Mutating a minibinder against a YdhG-like protein

How can a small helical protein complement a surface that mixes aromatic rings with charged and polar groups? This site on a YdhG-like domain-containing protein from Mycobacteriaceae sets tryptophans among lysines, arginines and histidines, and covering such polar groups means replacing the hydrogen bonds they make with water. All structures and binding effects here come from computation, and none is an experimental finding.

Target sequence: MSDSPSAEFLAGLPADTRPIAERLISTIAGHAPFDVAVKWRQLTFAVDGDFDHWVCAVAATKRQVHLAFHFGSLLREPEVGFEPSESKYVRKLRYRSVEDVDEAVVRELVTQALEELPRFKG

Starting 89-residue binder: SRRERRIRVYRELLELLRRGRAAIERGDIEEMERVLREIDRLLKRAAELGIDDLFFFLADQAVDYIEEEDKEAVDDEIEELEEILAEEQ

In silico complex, binder last:
Amino acid sequence: MSDSPSAEFLAGLPADTRPIAERLISTIAGHAPFDVAVKWRQLTFAVDGDFDHWVCAVAATKRQVHLAFHFGSLLREPEVGFEPSESKYVRKLRYRSVEDVDEAVVRELVTQALEELPRFKG
Amino acid sequence: SRRERRIRVYRELLELLRRGRAAIERGDIEEMERVLREIDRLLKRAAELGIDDLFFFLADQAVDYIEEEDKEAVDDEIEELEEILAEEQ
Repeated sequence: MSDSPSAEFLAGLPADTRPIAERLISTIAGHAPFDVAVKWRQLTFAVDGDFDHWVCAVAATKRQVHLAFHFGSLLREPEVGFEPSESKYVRKLRYRSVEDVDEAVVRELVTQALEELPRFKG
Repeated sequence: SRRERRIRVYRELLELLRRGRAAIERGDIEEMERVLREIDRLLKRAAELGIDDLFFFLADQAVDYIEEEDKEAVDDEIEELEEILAEEQ
């Protein structure tokens, strides 16, 4: 993990959920080259510096971690299912332990999101 | 207007966070539950109104923070909402 916004974000997280977030961030960052920034208390991943069309984001509370996909409704829903959402596009996965992180599912969703990005942008 | 509707739902969320914060402080579980139900209704109204994606992020965070009784996180989100609304004025 670099000395970038990711390291500062992780250092500020609650201790119980930090390892979960670290595993997600490592999986995402290792899968594709992203620009990262903290937006709205979330570590936000974008391509070409375009945070208006961010791809995914990681956030943690004391008890859980969320992985959000900005246009998650355009992706094939994973077997575990997205959290119920009133948003037209945003979909999230929730994690309560490190073993809940299925890295293959995360990588597949990131791949799909990158493929759908041009369509979402219009 | 769309801007006016956006400002209104953000203000409603801010007031709900303030209520939730006070309820957490005094241990008022029934008021916390009322606030959570009102956020749920606000989310549904925001969806009908076509409110932007940022609102849904913030409202979902508010639910999590209030359910966890995380006073510091609620305070931080109140500040974020106040900044957003100040920029819209």

Each variant mutates the best design so far and replaces it only if predicted to be better.

1. Does Glu68 to Asp, in binder helix 3, tend to improve or spoil binding? It is predicted to spoil it. The shorter side chain still reaches target Thr61 and Arg63 but loses hydrogen bonds to the target backbone at Lys62 and Arg63. Other contacts also shift, but reach probably matters here.

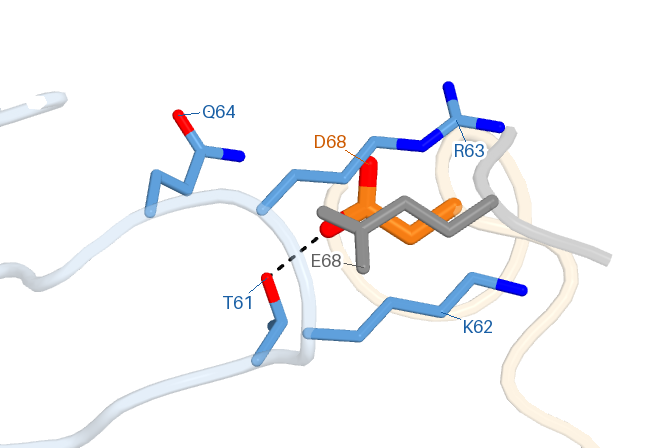
Glu68 to Asp, with the old side chain gray, the new one orange, and target Thr61, Lys62, Arg63 and Gln64 blue. Each close-up shows one of several predicted models, with close polar atoms joined by dashes; only those that persist from model to model count as bonds in the text.

2. Would Phe57 to His, Asp70 to Ile and Glu80 to Trp change binding? Yes, predicted binding is far weaker. In helix 3, position 57 trades nonpolar contact with target Ala68 for contact with target Trp54 and a hydrogen bond to target Gln42. Loop residue 70 loses its salt bridge to target Lys62, and the new Trp80 finds no lasting partner. No single mutation can be blamed.

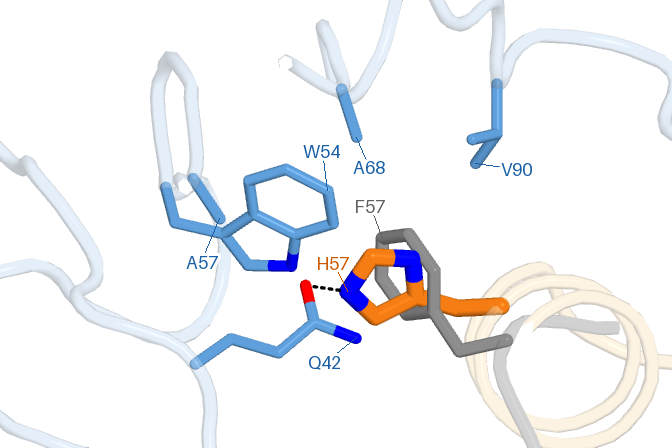
Phe57 to His beside target Gln42, Trp54 and Ala68.

3. Do Phe57 to Trp, Glu67 to Asp and Glu68 to Ser make a better or a worse binder? A much worse one, as modelled. The larger ring adds contact with target Trp40, Gln42 and Trp54, but binder Ser68 lets go of the target's Thr61 to Arg63 loop, which may outweigh that gain. Binder Glu67 had only grazed the target.

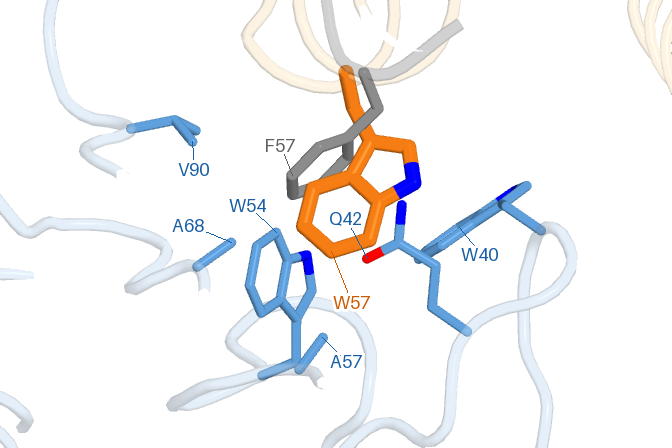
Phe57 to Trp among target Trp40, Gln42, Trp54 and Ala68.

4. Does Glu80 to Leu, in helix 4, help or harm binding? The prediction suggests neither. Leucine rests against target Trp40, which glutamate only brushes, but this nonpolar contact brings no evident benefit.

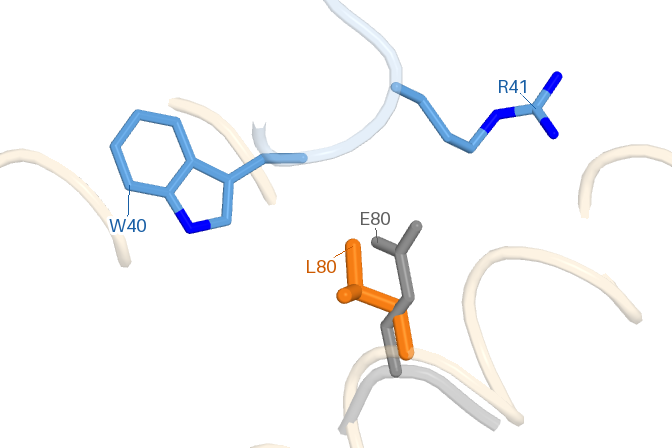
Glu80 to Leu near target Trp40 and Arg41.

5. Would Ser1 to Asn, Met32 to Leu and Glu87 to Lys leave binding any different? No, computed binding is essentially the same. These positions, at the binder's amino terminus and in helices 2 and 4, make no sustained target contact before or after.

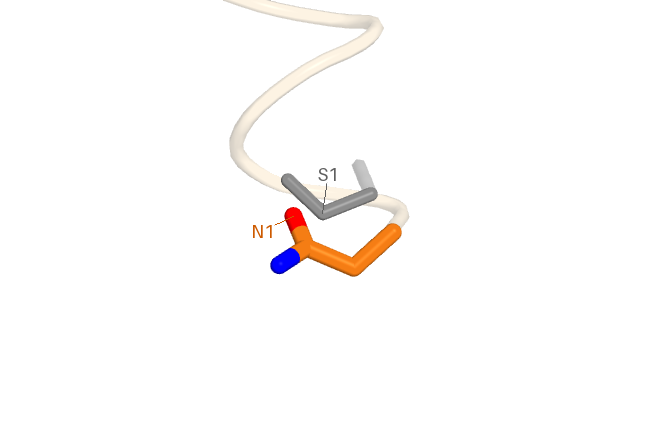
Ser1 to Asn, with no target residue near enough to draw.

6. Is the binder better or worse with Phe57 to Ser and Glu68 to Leu? It is predicted to be far worse. The ring that touches target Ala68 is gone, as is the carboxylate that holds the target's Thr61 loop. The variant cannot be placed reliably, so its new contacts are unknown.

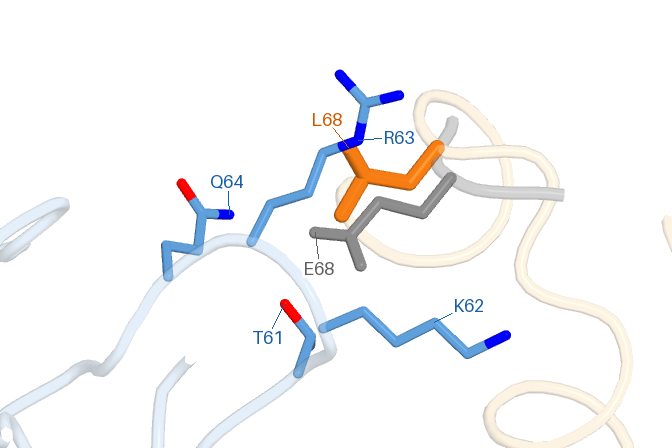
Glu68 to Leu beside target Thr61, Lys62 and Arg63.

7. Do Ala47 to Gly and Gln61 to Gly, in helices 2 and 3, improve or spoil binding? They improve predicted binding, and both carry forward. Position 47 nearly loses touch with target Glu86, and position 61 loses its hydrogen bond to the backbone of target Trp40. Binder Glu80 gains a salt bridge to target Arg41, but further contacts vanish, so the contacts do not readily explain the gain.

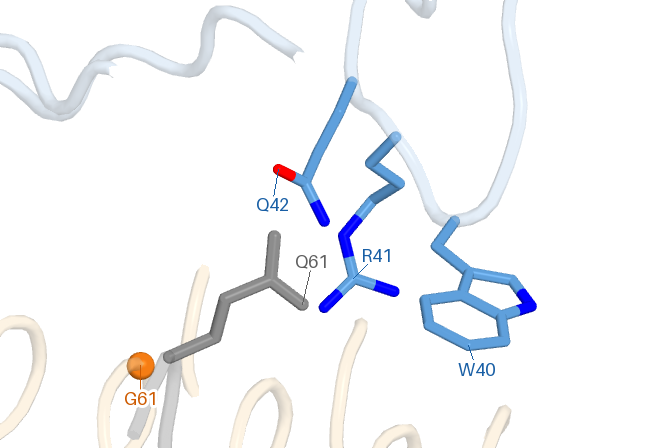
Gln61 to Gly near target Trp40, Arg41 and Gln42.

8. Would Glu77 to Ser, in helix 4, alter binding? Yes, the variant is expected to bind more weakly. Target Arg41 loses its salt bridges to binder Glu77 and Glu80. Its new contacts with binder Tyr65 apparently do not compensate in this setting.

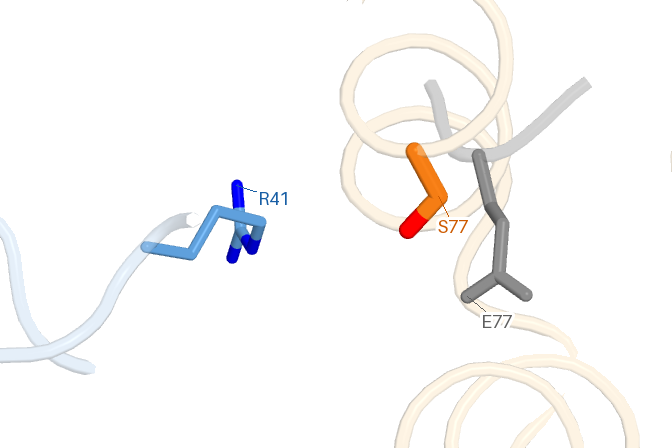
Glu77 to Ser beside target Arg41.

9. Does Phe57 to Ile give a better or a worse binder? A better one, by prediction, and it becomes the best design so far. Phenylalanine, by now lying against target Trp40 and Gln42, gives way to isoleucine against target Trp54. Binder Asp53 regains its hydrogen bond to target His70, and binder Asp60 settles against target Lys92. The smaller, branched side chain may let helix 3 seat better.

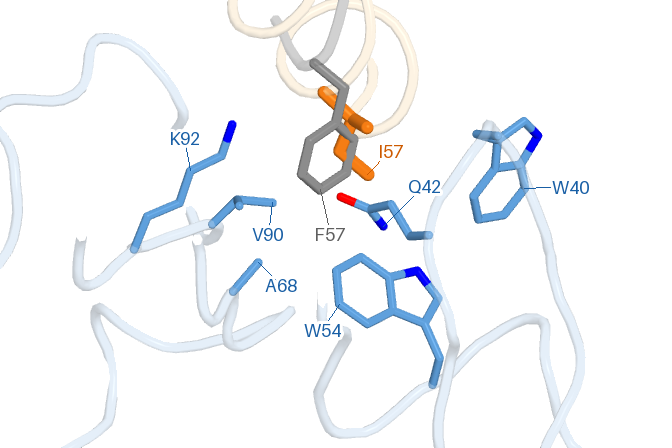
Phe57 to Ile among target Trp40, Gln42, Trp54 and Lys92.

10. Would Asp53 to Leu and Glu68 to Tyr make any difference to binding? Yes, modelled binding is much weaker. These positions, toward opposite ends of helix 3, lose their hydrogen bonds to target His70 and the target's Thr61 loop. The binder docks differently, with its Leu53 against target Ala57, Ala59, Ala68 and Lys92, suggesting that the lost polar contacts help set its orientation.

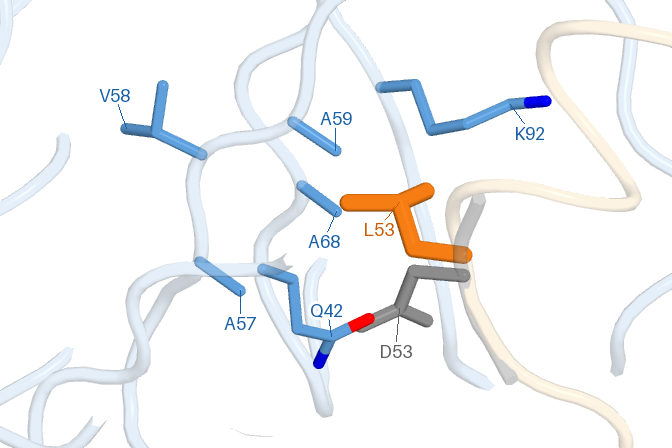
Asp53 to Leu near target Gln42, Ala59 and Lys92, with the old binder superimposed on the new pose.

11. Do Leu54 to Phe, Asp64 to Asn and Asp76 to Glu tend to strengthen or weaken binding? They weaken it in the prediction. Binder Phe54 still meets target Trp40, and binder Glu76 still pairs with target Arg41, though less snugly. The neutral Asn64 keeps a hydrogen bond to target Gln64 but loses the salt bridge to target Arg94, a plausible cost that this variant does not isolate.

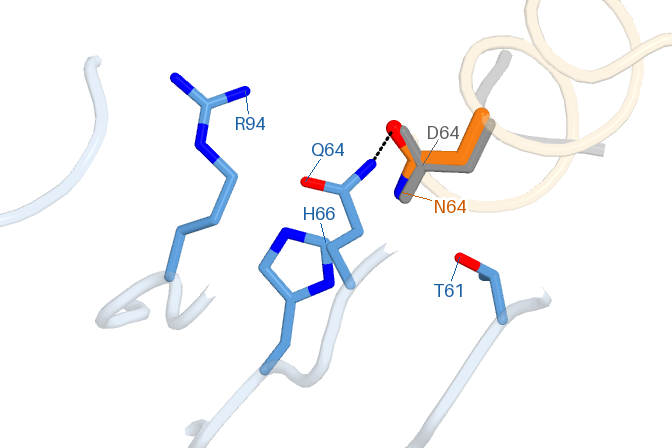
Asp64 to Asn beside target Gln64, His66 and Arg94.

12. Would the binder hold the target differently with Asp60 to Asn and Asp70 to Gly? Yes, far more weakly, as computed. The original aspartates form a salt bridge with target Lys92 and lean on target Lys62, respectively. No dependable binding arrangement emerges without them, perhaps because this basic surface needs the opposing charge.

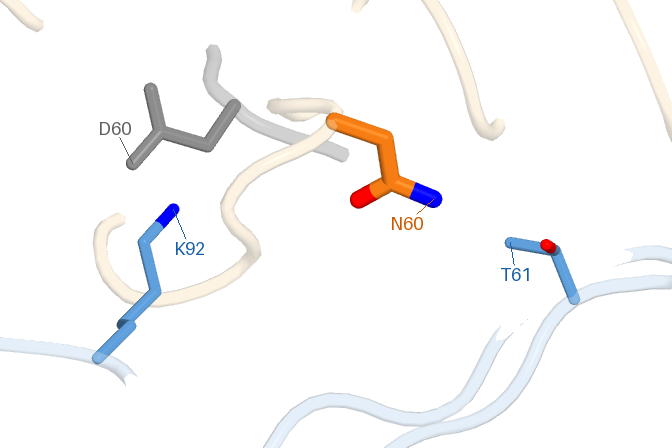
Asp60 to Asn near target Thr61 and Lys92.

13. Do Leu43 to Ser, Leu54 to Tyr and Tyr65 to Gly yield a better or a worse binder? A far worse one is predicted. Position 54 leaves target Trp40 for target Arg41 and Ala59, while position 65 loses hold of target Arg41 and Thr61. Position 43 remains marginal. The binder shifts and its Asp53 parts from target His70, so the changed packing probably unseats helix 3.

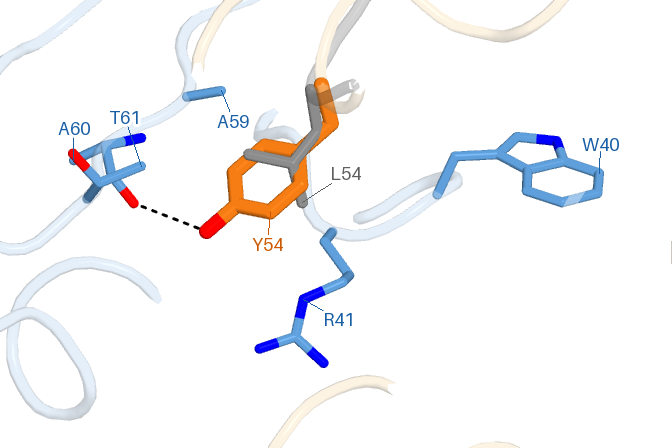
Leu54 to Tyr near target Trp40, Arg41 and Ala59, with the old binder superimposed on the new pose.

14. Do Ile51 to Ser, Asp76 to Lys and Glu77 to Ser help or spoil binding? They are predicted to help, and all are kept. Position 76 loses its salt bridge to target Arg41 but stays against it. That arginine gains hydrogen bonds from binder Ser77 and the backbone of binder Ala73, plus a salt bridge to binder Glu80. Loop position 51 stays off the interface. Unlike in variant 8, Glu77 has no stable contact to lose, which may be why serine is now acceptable, although the credit cannot be divided.

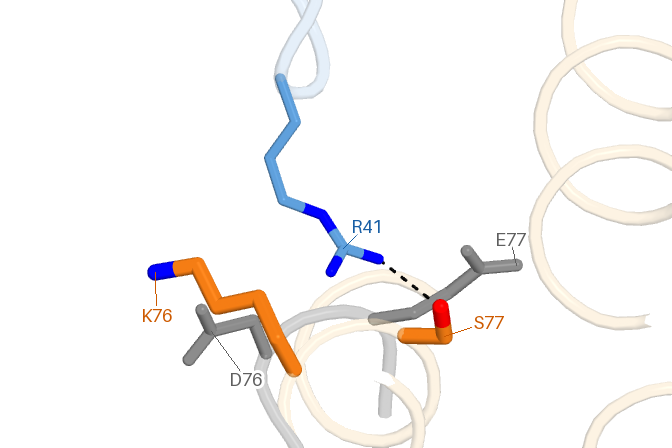
Asp76 to Lys and Glu77 to Ser beside target Arg41.

15. Would Asp53 to Ala and Asp64 to Thr affect binding? Yes, expected binding is weaker. Alanine only skims target His70 and Val90, losing the hydrogen bond to the histidine. Threonine touches target Thr61 and Gln64 but forfeits hydrogen bonds to target Gln64 and His66 and the salt bridge to target Arg94. Simple packing seems a poor substitute for these polar links.

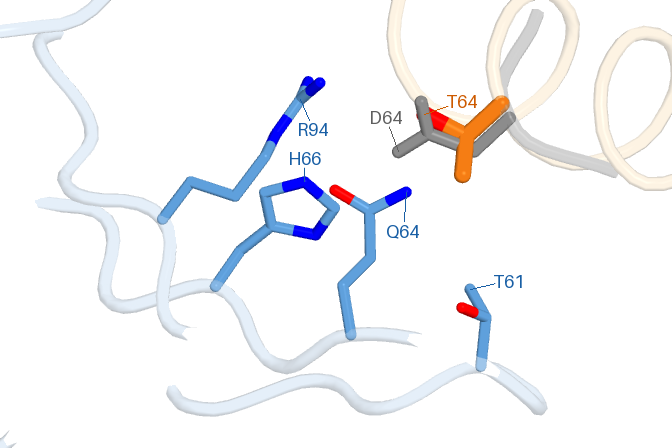
Asp64 to Thr among target Thr61, Gln64, His66 and Arg94.

16. Is the binder better or worse after Lys44 to Thr and Ile57 to Asp? Much worse, according to the prediction. In helix 2, position 44 largely withdraws from target Glu86. Position 57 exchanges packing against target Trp54 for a hydrogen bond to target Gln42 and a salt bridge to target Lys92. These may not repay the cost of placing a charge in partly nonpolar surroundings, though either mutation could contribute.

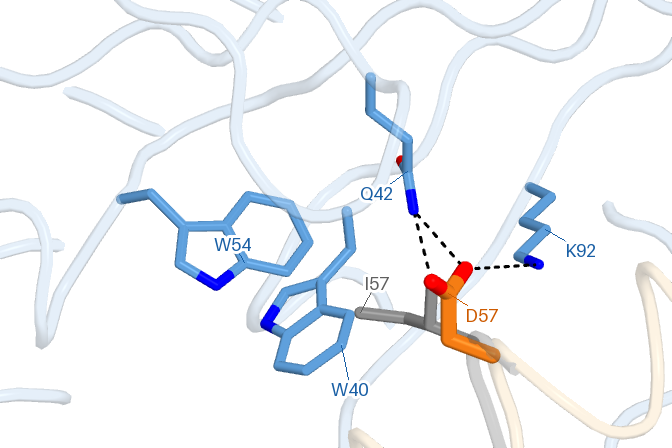
Ile57 to Asp among target Trp40, Gln42, Trp54 and Lys92.

The best design overall is variant 14, predicted to bind far better than the start, with a confidently modelled interface. It carries Ala47 to Gly, Ile51 to Ser, Phe57 to Ile, Gln61 to Gly, Asp76 to Lys and Glu77 to Ser.

Final sequence: SRRERRIRVYRELLELLRRGRAAIERGDIEEMERVLREIDRLLKRAGELGSDDLFFILADGAVDYIEEEDKEAVDKSIEELEEILAEEQ

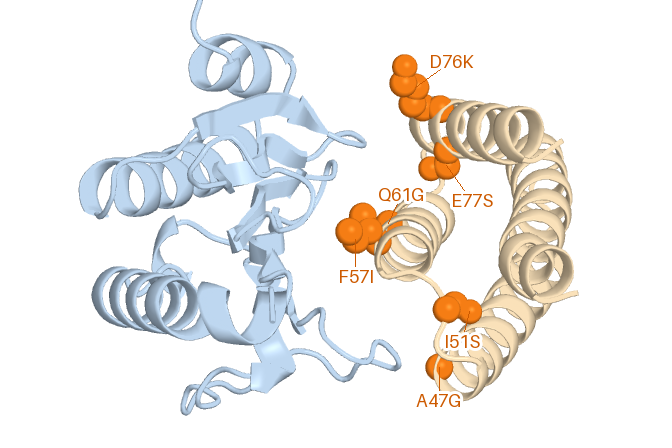
The final complex, with the target pale blue, the binder pale orange, and side chains that differ from the start as orange spheres.

The predictions favor a binder whose helix 3 combines nonpolar packing with well-placed acids. Its Leu54 covers target Trp40, its Phe56 meets target Glu86 and Ser87, and its Tyr65 lies against target Arg41 and Thr61. At position 57, isoleucine against target Trp54 outperforms phenylalanine. Binder Asp53, Asp60, Asp64 and the loop's Asp70 face target His70, Lys92, Arg94 and Lys62, respectively, while position 68 appears to need glutamate's length to reach the target backbone. From helix 4, the predictions favor surrounding target Arg41 with hydrogen bonds and a salt bridge, with the best side chains depending on their neighbors. They disfavor stripping the acids from helix 3, shortening Glu68, and combinations that put a small polar or charged residue at 57 or disturb Leu54 and Tyr65 together.